Engineer: What is the target?

Analyst: A DUF1330 domain-containing protein from Pseudomonadota, possibly just one domain of it.

Engineer: And the site? We start from an 87-residue minibinder.

Target: MSDKVYVIANFEISNSEEFRNYEKGFFGILKKHGGEFITFDDTPEKIEGEELKGRVAMWTFNSKNEFDSWYNDEEYQKLSKDHRHPNSVMHNLSVIKSLG

Starting binder: NEDEEELLEGMSPEERLEFRIQDLIDFIDNAVLMFKFKLKSIKREYRRGGEDSEENLRYQIKEFKEFVIDVREDIAEKLEKIEEILQ

Here is the predicted structure of the unmutated complex.
């Protein structure tokens, strides 16, 4: 059945000014696909294991299908190509299934 | 922009006005969400209170101020486009 998924991203921002253009467009496209932003943290504390580098952000969708529709949205892809890709280094972008 | 202008071709002035006003409403709604998350991050940092807390707070406040300025400029630009329809 339709199960919520969580998206976890860890990335370094290299040009804060230009990256703001990505941030300004992010929420509108997220909302179009039923997504909801949860949190971000620029200074995650390492307790064990490999250090996270830069920002960690989390958001959610009501299903994997809605994640797919968001990620494959031409508007999102253009926003990402214009403002995220050139201004950040993505270390991890992952989808996590909910237990229900 | 060129994609936006192509979408608006063929719209009546009333339809263009409705589109532009709704676009501004949506933009403001999304900006408010971003403001809230940035303020929550500042509040979290204040409550954390580590040795580097003041430096981190100053940085986050600076970044928030820059974001607010950008949003203000975008709102002004969107209002100018609405005003152009009324000519």
């Amino acid at each position: 059945m339709s199960d919520k998924v969580y998206v976890i991203a860890n990335f370094e921002i290299s040009n804060s000014e230009e990256f703001r253009n990505y941030e300004k467009g992010f929420f509108g496209i997220l909302k179009k696909h039923g997504g909801e932003f949860i949190t971000f943290d620029d200074t995650p504390e390492k307790i064990e294991g490999e250090e996270l580098k830069g920002r960690v952000a989390m958001w959610t969708f009501n299903s994997k299908n809605e994640f797919d529709s968001w990620y494959n949205d031409e508007e999102y892809q253009k926003l990402s190509k214009d403002h995220r890709h050139p201004n950040s280094v993505m270390h991890n972008l992952s989808v996590i299934k909910s237990l229900g | 922009n060129e994609d936006e202008e192509e979408l608006l071709e063929g719209m009546s002035p009333e339809e263009r006005l409705e589109f532009r006003i709704q676009d501004l409403i949506d933009f403001i709604d999304n900006a408010v969400l971003m403001f809230k998350f940035k303020l929550k991050s500042i509040k979290r940092e204040y409550r954390r209170g580590g040795e580097d807390s003041e430096e981190n707070l100053r940085y986050q406040i600076k970044e928030f101020k820059e974001f607010v300025i950008d949003v203000r400029e975008d709102i002004a630009e969107k209002l100018e486009k609405i005003e152009e329809i009324l000519q």

Analyst: Binder helices 2 and 3 cover a target helix carrying R20, E23, K24 and F27, plus a neighboring strand and loop from F37 to P44. All structures and binding changes here are computed by a model that scores predicted interfaces, and none is measured.

Engineer: Take E45Q in helix 2. The binder's E45 has no stable contact with the target.

Analyst: The mutant ranks higher and becomes the parent. Q45 hydrogen-bonds to target T43. Binder R44 and R48 gain salt bridges to target D41, and R48 also bonds to the T43 backbone. Removing a negative charge near this acidic stretch probably lets the arginines engage it.

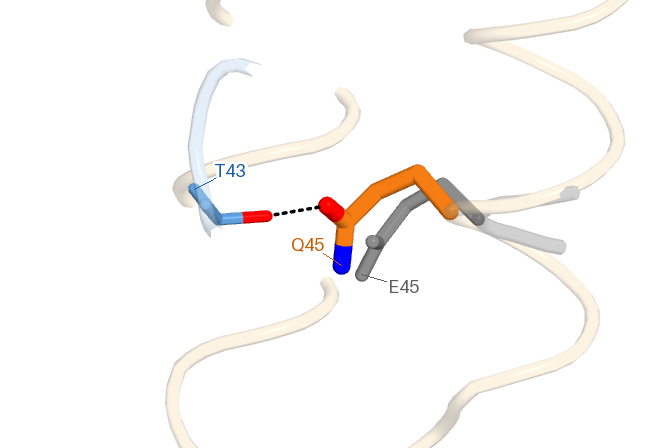
E45Q beside target T43, with the old side chain gray, the new one orange and target residues blue. Only one of the repeated predictions is pictured each time, with dashes for its possible hydrogen bonds; some don't hold up in repeat predictions, and the text doesn't count them.

Engineer: What about E63D in helix 3, where the glutamate forms a salt bridge with target R20?

Analyst: It is predicted to boost binding, so it is kept. D63 retains the bridge, though it lies near the like-charged target E23. Binder N56 now packs against target T43, and binder E66 against R20. The shorter acid may let helix 3 settle closer.

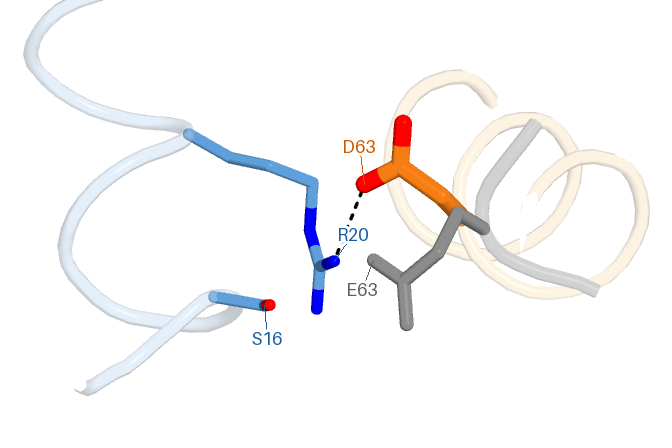
E63D with target S16 and R20.

Engineer: Now Q60Y, D63W and F67R together, all in helix 3. Q60 grazes target D42, D63 pairs with R20, and F67 rests on R20, E23 and K24.

Analyst: This mutant is far inferior by the score, and the parent stays. No reliable bound arrangement emerges, so contacts cannot explain it. Losing an acid and adding an arginine beside the target's basic residues seems unfavorable, as does the added bulk, but no one mutation can be blamed.

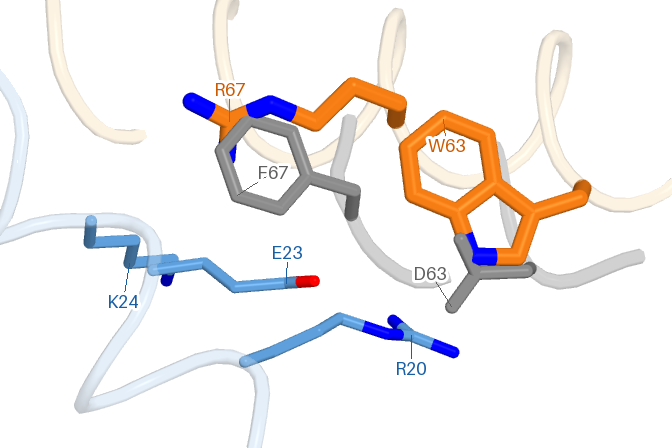
F67R and D63W with target R20, E23 and K24.

Engineer: And E66D? That helix 3 glutamate packs against target R20.

Analyst: It ranks about level and is not adopted. D66 only brushes R20, which suggests that this packing contributes little.

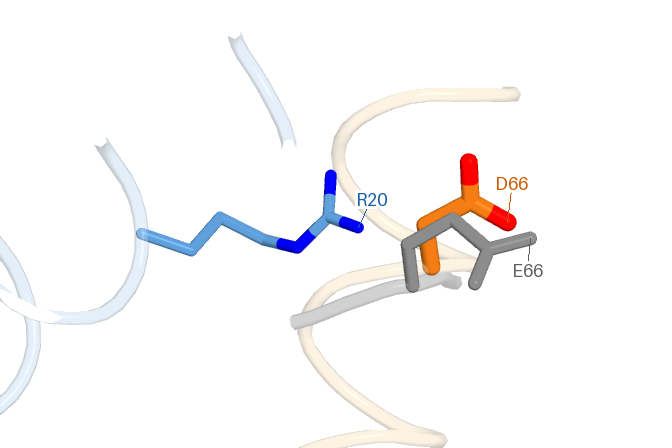
E66D with target R20.

Engineer: Consider D29Y, L33Q and M34I in helix 2. D29 skims target K31, L33 lies on target F27, and M34 on target E23 and F27.

Analyst: Together they are predicted to diminish binding and are dropped. Y29 packs against K31, Q33 still meets F27, and I34 adds target K24. However, binder N30 loses a hydrogen bond to K31, and binder D70 its packing on K24. Polar glutamine may cover the aromatic ring less well than leucine, though the mutations are not separated.

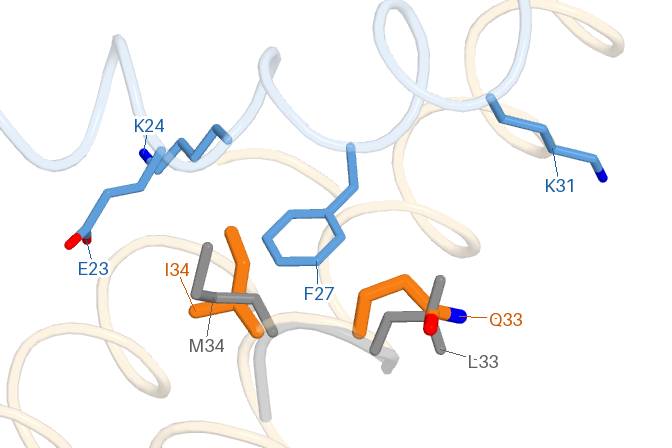
M34I and L33Q with target E23, K24, F27 and K31.

Engineer: What does K43V do? This helix 2 lysine has no lasting target contact.

Analyst: The score is essentially unchanged. Valine makes no contact either, and the parent keeps its lysine.

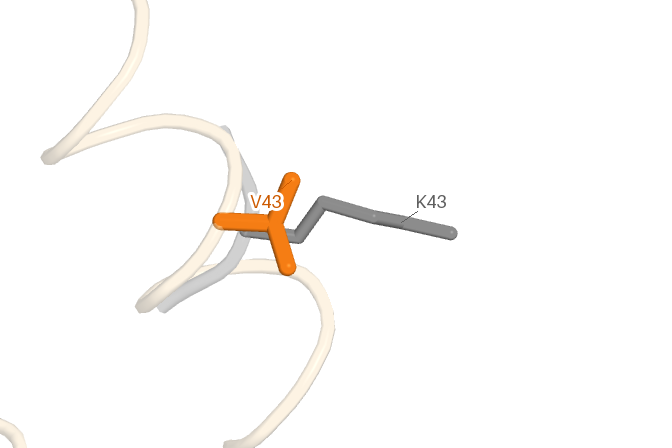
K43V, with no target residue close enough to draw.

Engineer: How about D3A in helix 1, where the aspartate has no steady partner on the target?

Analyst: Predicted binding stays about the same, with alanine equally unengaged. D3 remains.

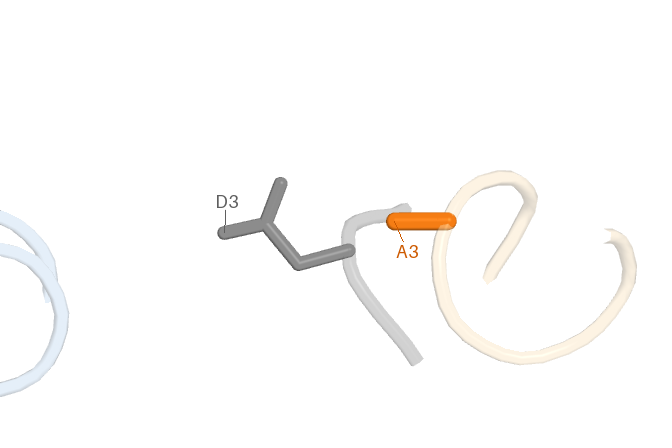
D3A, with no target residue in drawing range.

Engineer: Then S41N, in helix 2. The serine sits against target F40.

Analyst: That ranks lower, so serine stays. N41 still packs on F40, but binder N56 loses its packing on target T43, and binder D74 on target K24. A larger side chain here may nudge the binder out of its seat.

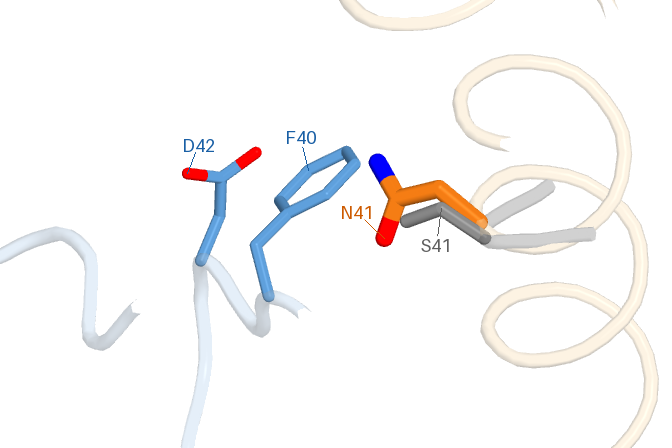
S41N with target F40 and D42.

Engineer: E54F changes a helix 3 glutamate that makes no regular target contact.

Analyst: It is inferior by the score and is set aside. F54 finds no partner either, while binder N56 loses its packing on target T43. The effect is presumably indirect, and the contacts do not reveal how it arises.

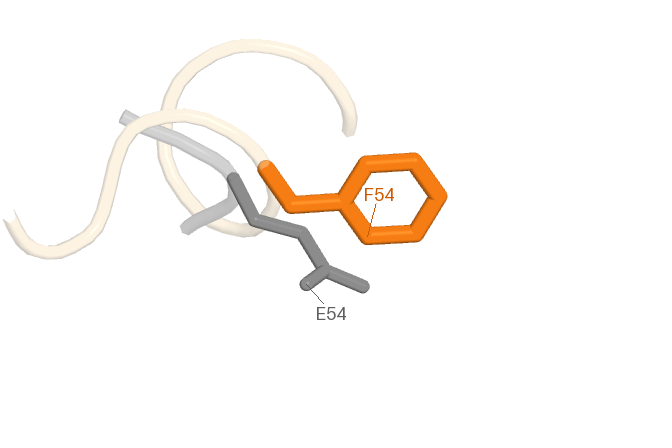
E54F, with no target residue near enough to show.

Engineer: Take D26G and R48K in helix 2, with D70E in helix 3. D26 has no stable target contact, R48 engages target D41 and T43, and D70 pairs with target R20 and packs on K24.

Analyst: The combination is superior by the score, and all three enter the parent. G26 stays unengaged, and K48 preserves the arginine's contacts. E70 forms salt bridges with both R20 and K24, despite approaching the acidic target E17. Binder D74 loses its packing on K24, and binder K38 no longer sits near the like-charged target R55. Glutamate's longer reach is a plausible reason for the gain, but it is not isolated.

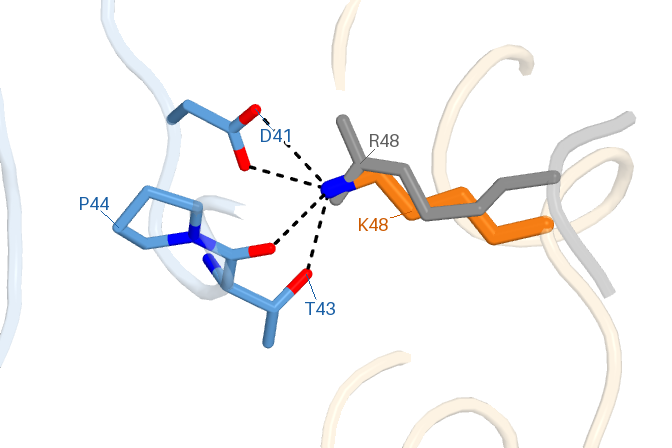
R48K with target D41, T43 and P44.

Engineer: What happens with Q45D, given the glutamine's hydrogen bond to target T43?

Analyst: It is predicted to diminish binding, and Q45 stays. D45 loses that bond and puts a negative charge near target D41. Binder K48 also loses a hydrogen bond to T43, and binder N30 its bond to target K31. Both acids tried here trail glutamine, which points to charge repulsion.

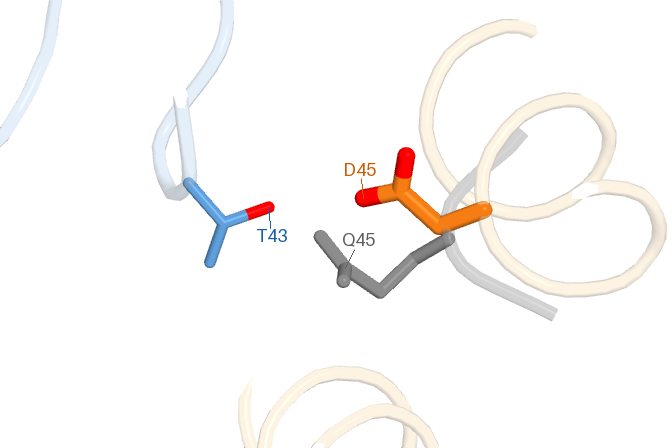
Q45D with target T43.

Engineer: And E70Q? The glutamate bridges target R20 and K24, close to E17.

Analyst: The mutant ranks lower, leaving E70 in place. Q70 hydrogen-bonds to R20 and the E17 backbone, but the salt bridges are gone. Binder F27 and V71 gain packing on K24, while binder Q45, K48 and N56 lose contacts around target D41 and T43. Pairing with the basic residues probably matters more than avoiding E17.

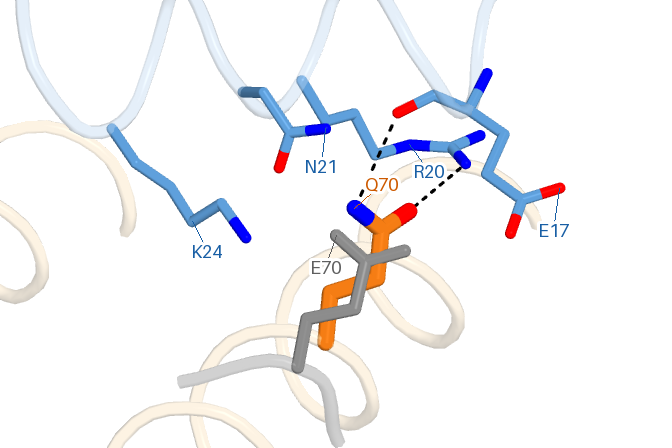
E70Q with target E17, R20, N21 and K24.

Engineer: In helix 3, Y59F removes a hydroxyl from a residue that hydrogen-bonds to target S16.

Analyst: By the score it is roughly a tie, so tyrosine stays. F59 hardly reaches S16, while binder F37 gains packing on target F40 and binder K38 nears target R55 again. The hydrogen bond looks dispensable, or its loss is offset.

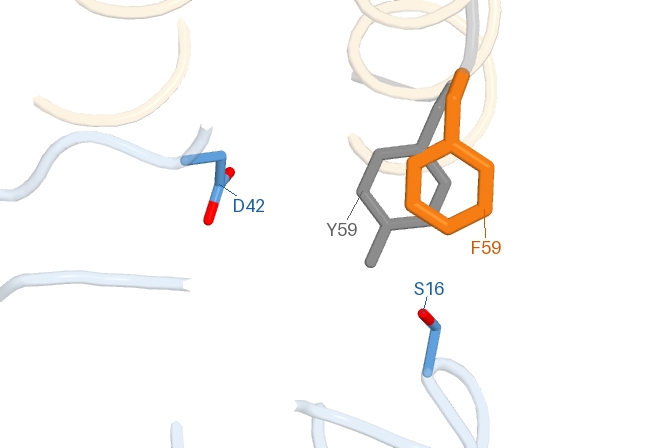
Y59F with target S16 and D42.

Engineer: What about F37Y in helix 2? The binder's ring lies against the target's F27 and F37.

Analyst: It ranks much the same and is not carried forward. Y37 packs on the same residues, so the ring seems to do the work, with the hydroxyl tolerated.

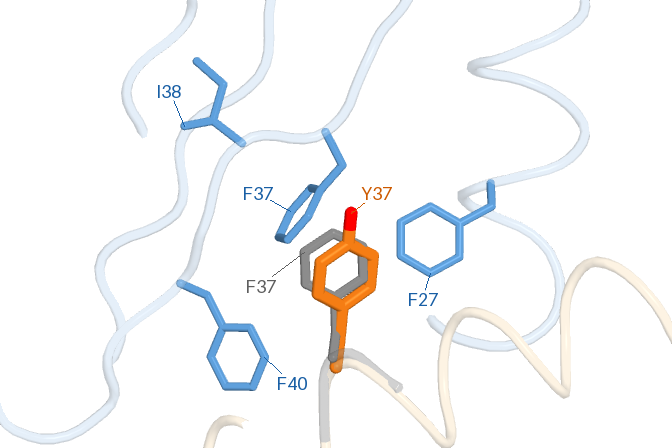
Binder F37Y with target F27, F37, I38 and F40.

Engineer: V32P replaces a helix 2 valine that has no steady target contact.

Analyst: It is predicted to boost binding and joins the parent. P32 has no partner either, but binder D3 gains a salt bridge to target K78, binder F27 packs on target K24, and binder N30 on target G28. Proline may bend the helix toward a closer fit. It often destabilizes helices, so this is not a general recipe.

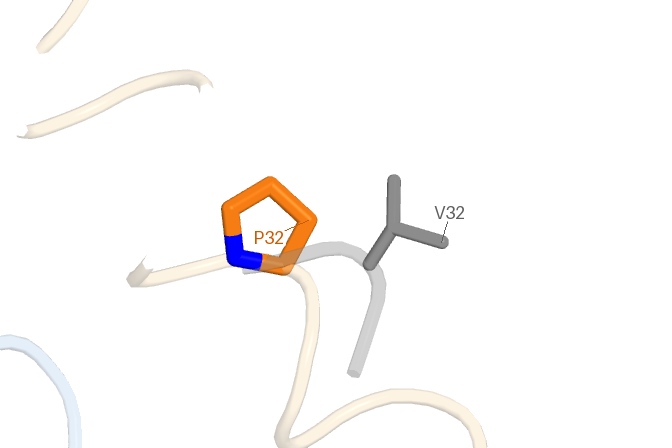
V32P, with no target residue close enough to draw.

Engineer: How does R58A fare? That helix 3 arginine has no lasting hold on the target.

Analyst: Its rank hardly moves, and R58 is retained. Alanine makes no contact, and binder V71 loses its packing on target K24 at no evident cost.

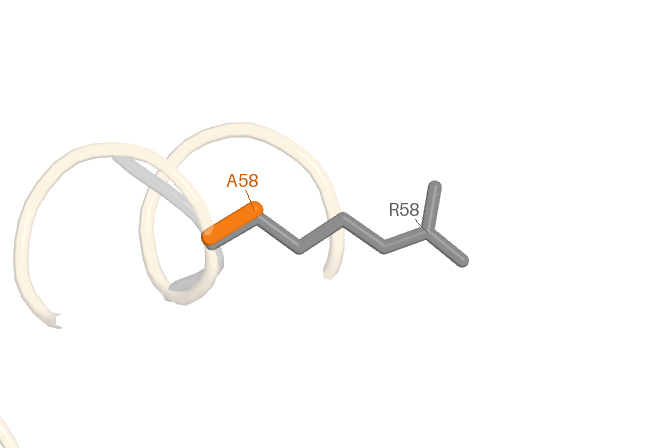
R58A, with no target residue in drawing range.

Engineer: And L7F in helix 1, where the leucine has no stable target contact?

Analyst: Predicted binding is about unchanged. The ring finds no partner, so leucine stays.

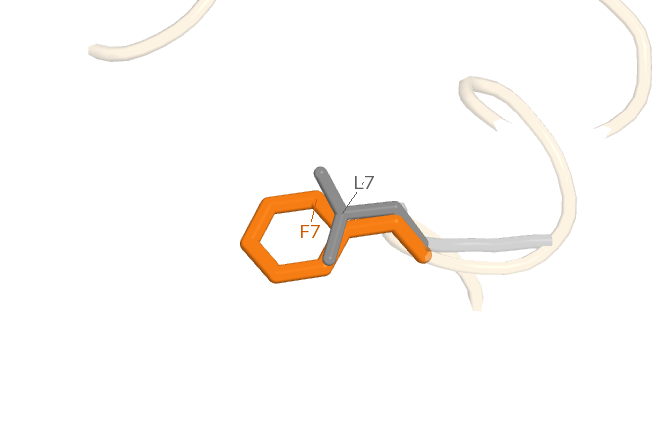
L7F, with no target residue near enough to show.

Engineer: Which design is best overall?

Analyst: The one carrying D26G, V32P, E45Q, R48K, E63D and D70E. It ranks far higher than the start, and its interface is predicted with confidence.

Final binder: NEDEEELLEGMSPEERLEFRIQDLIGFIDNAPLMFKFKLKSIKRQYRKGGEDSEENLRYQIKDFKEFVIEVREDIAEKLEKIEEILQ

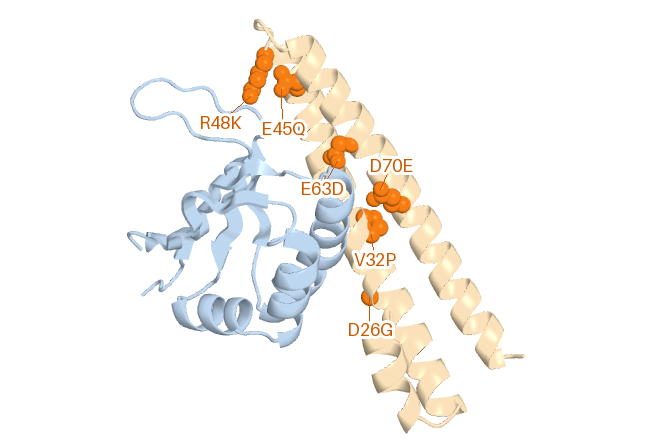
The final complex, with the target pale blue, the binder pale orange and side chains that differ from the start as orange spheres.

Engineer: So what does this target want from a binder?

Analyst: The predictions favor acids facing target R20 and K24: a short one at binder position 63, glutamate at 70, and D74 alongside, with F67 packing against both basic side chains. Over the target's aromatic patch of F27, F37 and F40, they favor nonpolar L33 and M34, an aromatic ring at binder position 37 and a small residue at 41. Binder K38 pairs with target E23. Near target D41 and T43, they favor basic residues at 44 and 48, with neutral glutamine at 45.

They disfavor an acid at binder position 45, loss of the charge at 70, asparagine at 41, and combining bulk with positive charge near target R20. Positions without direct contacts are often neutral, but binder positions 32 and 54 show that they can still shift predicted binding either way.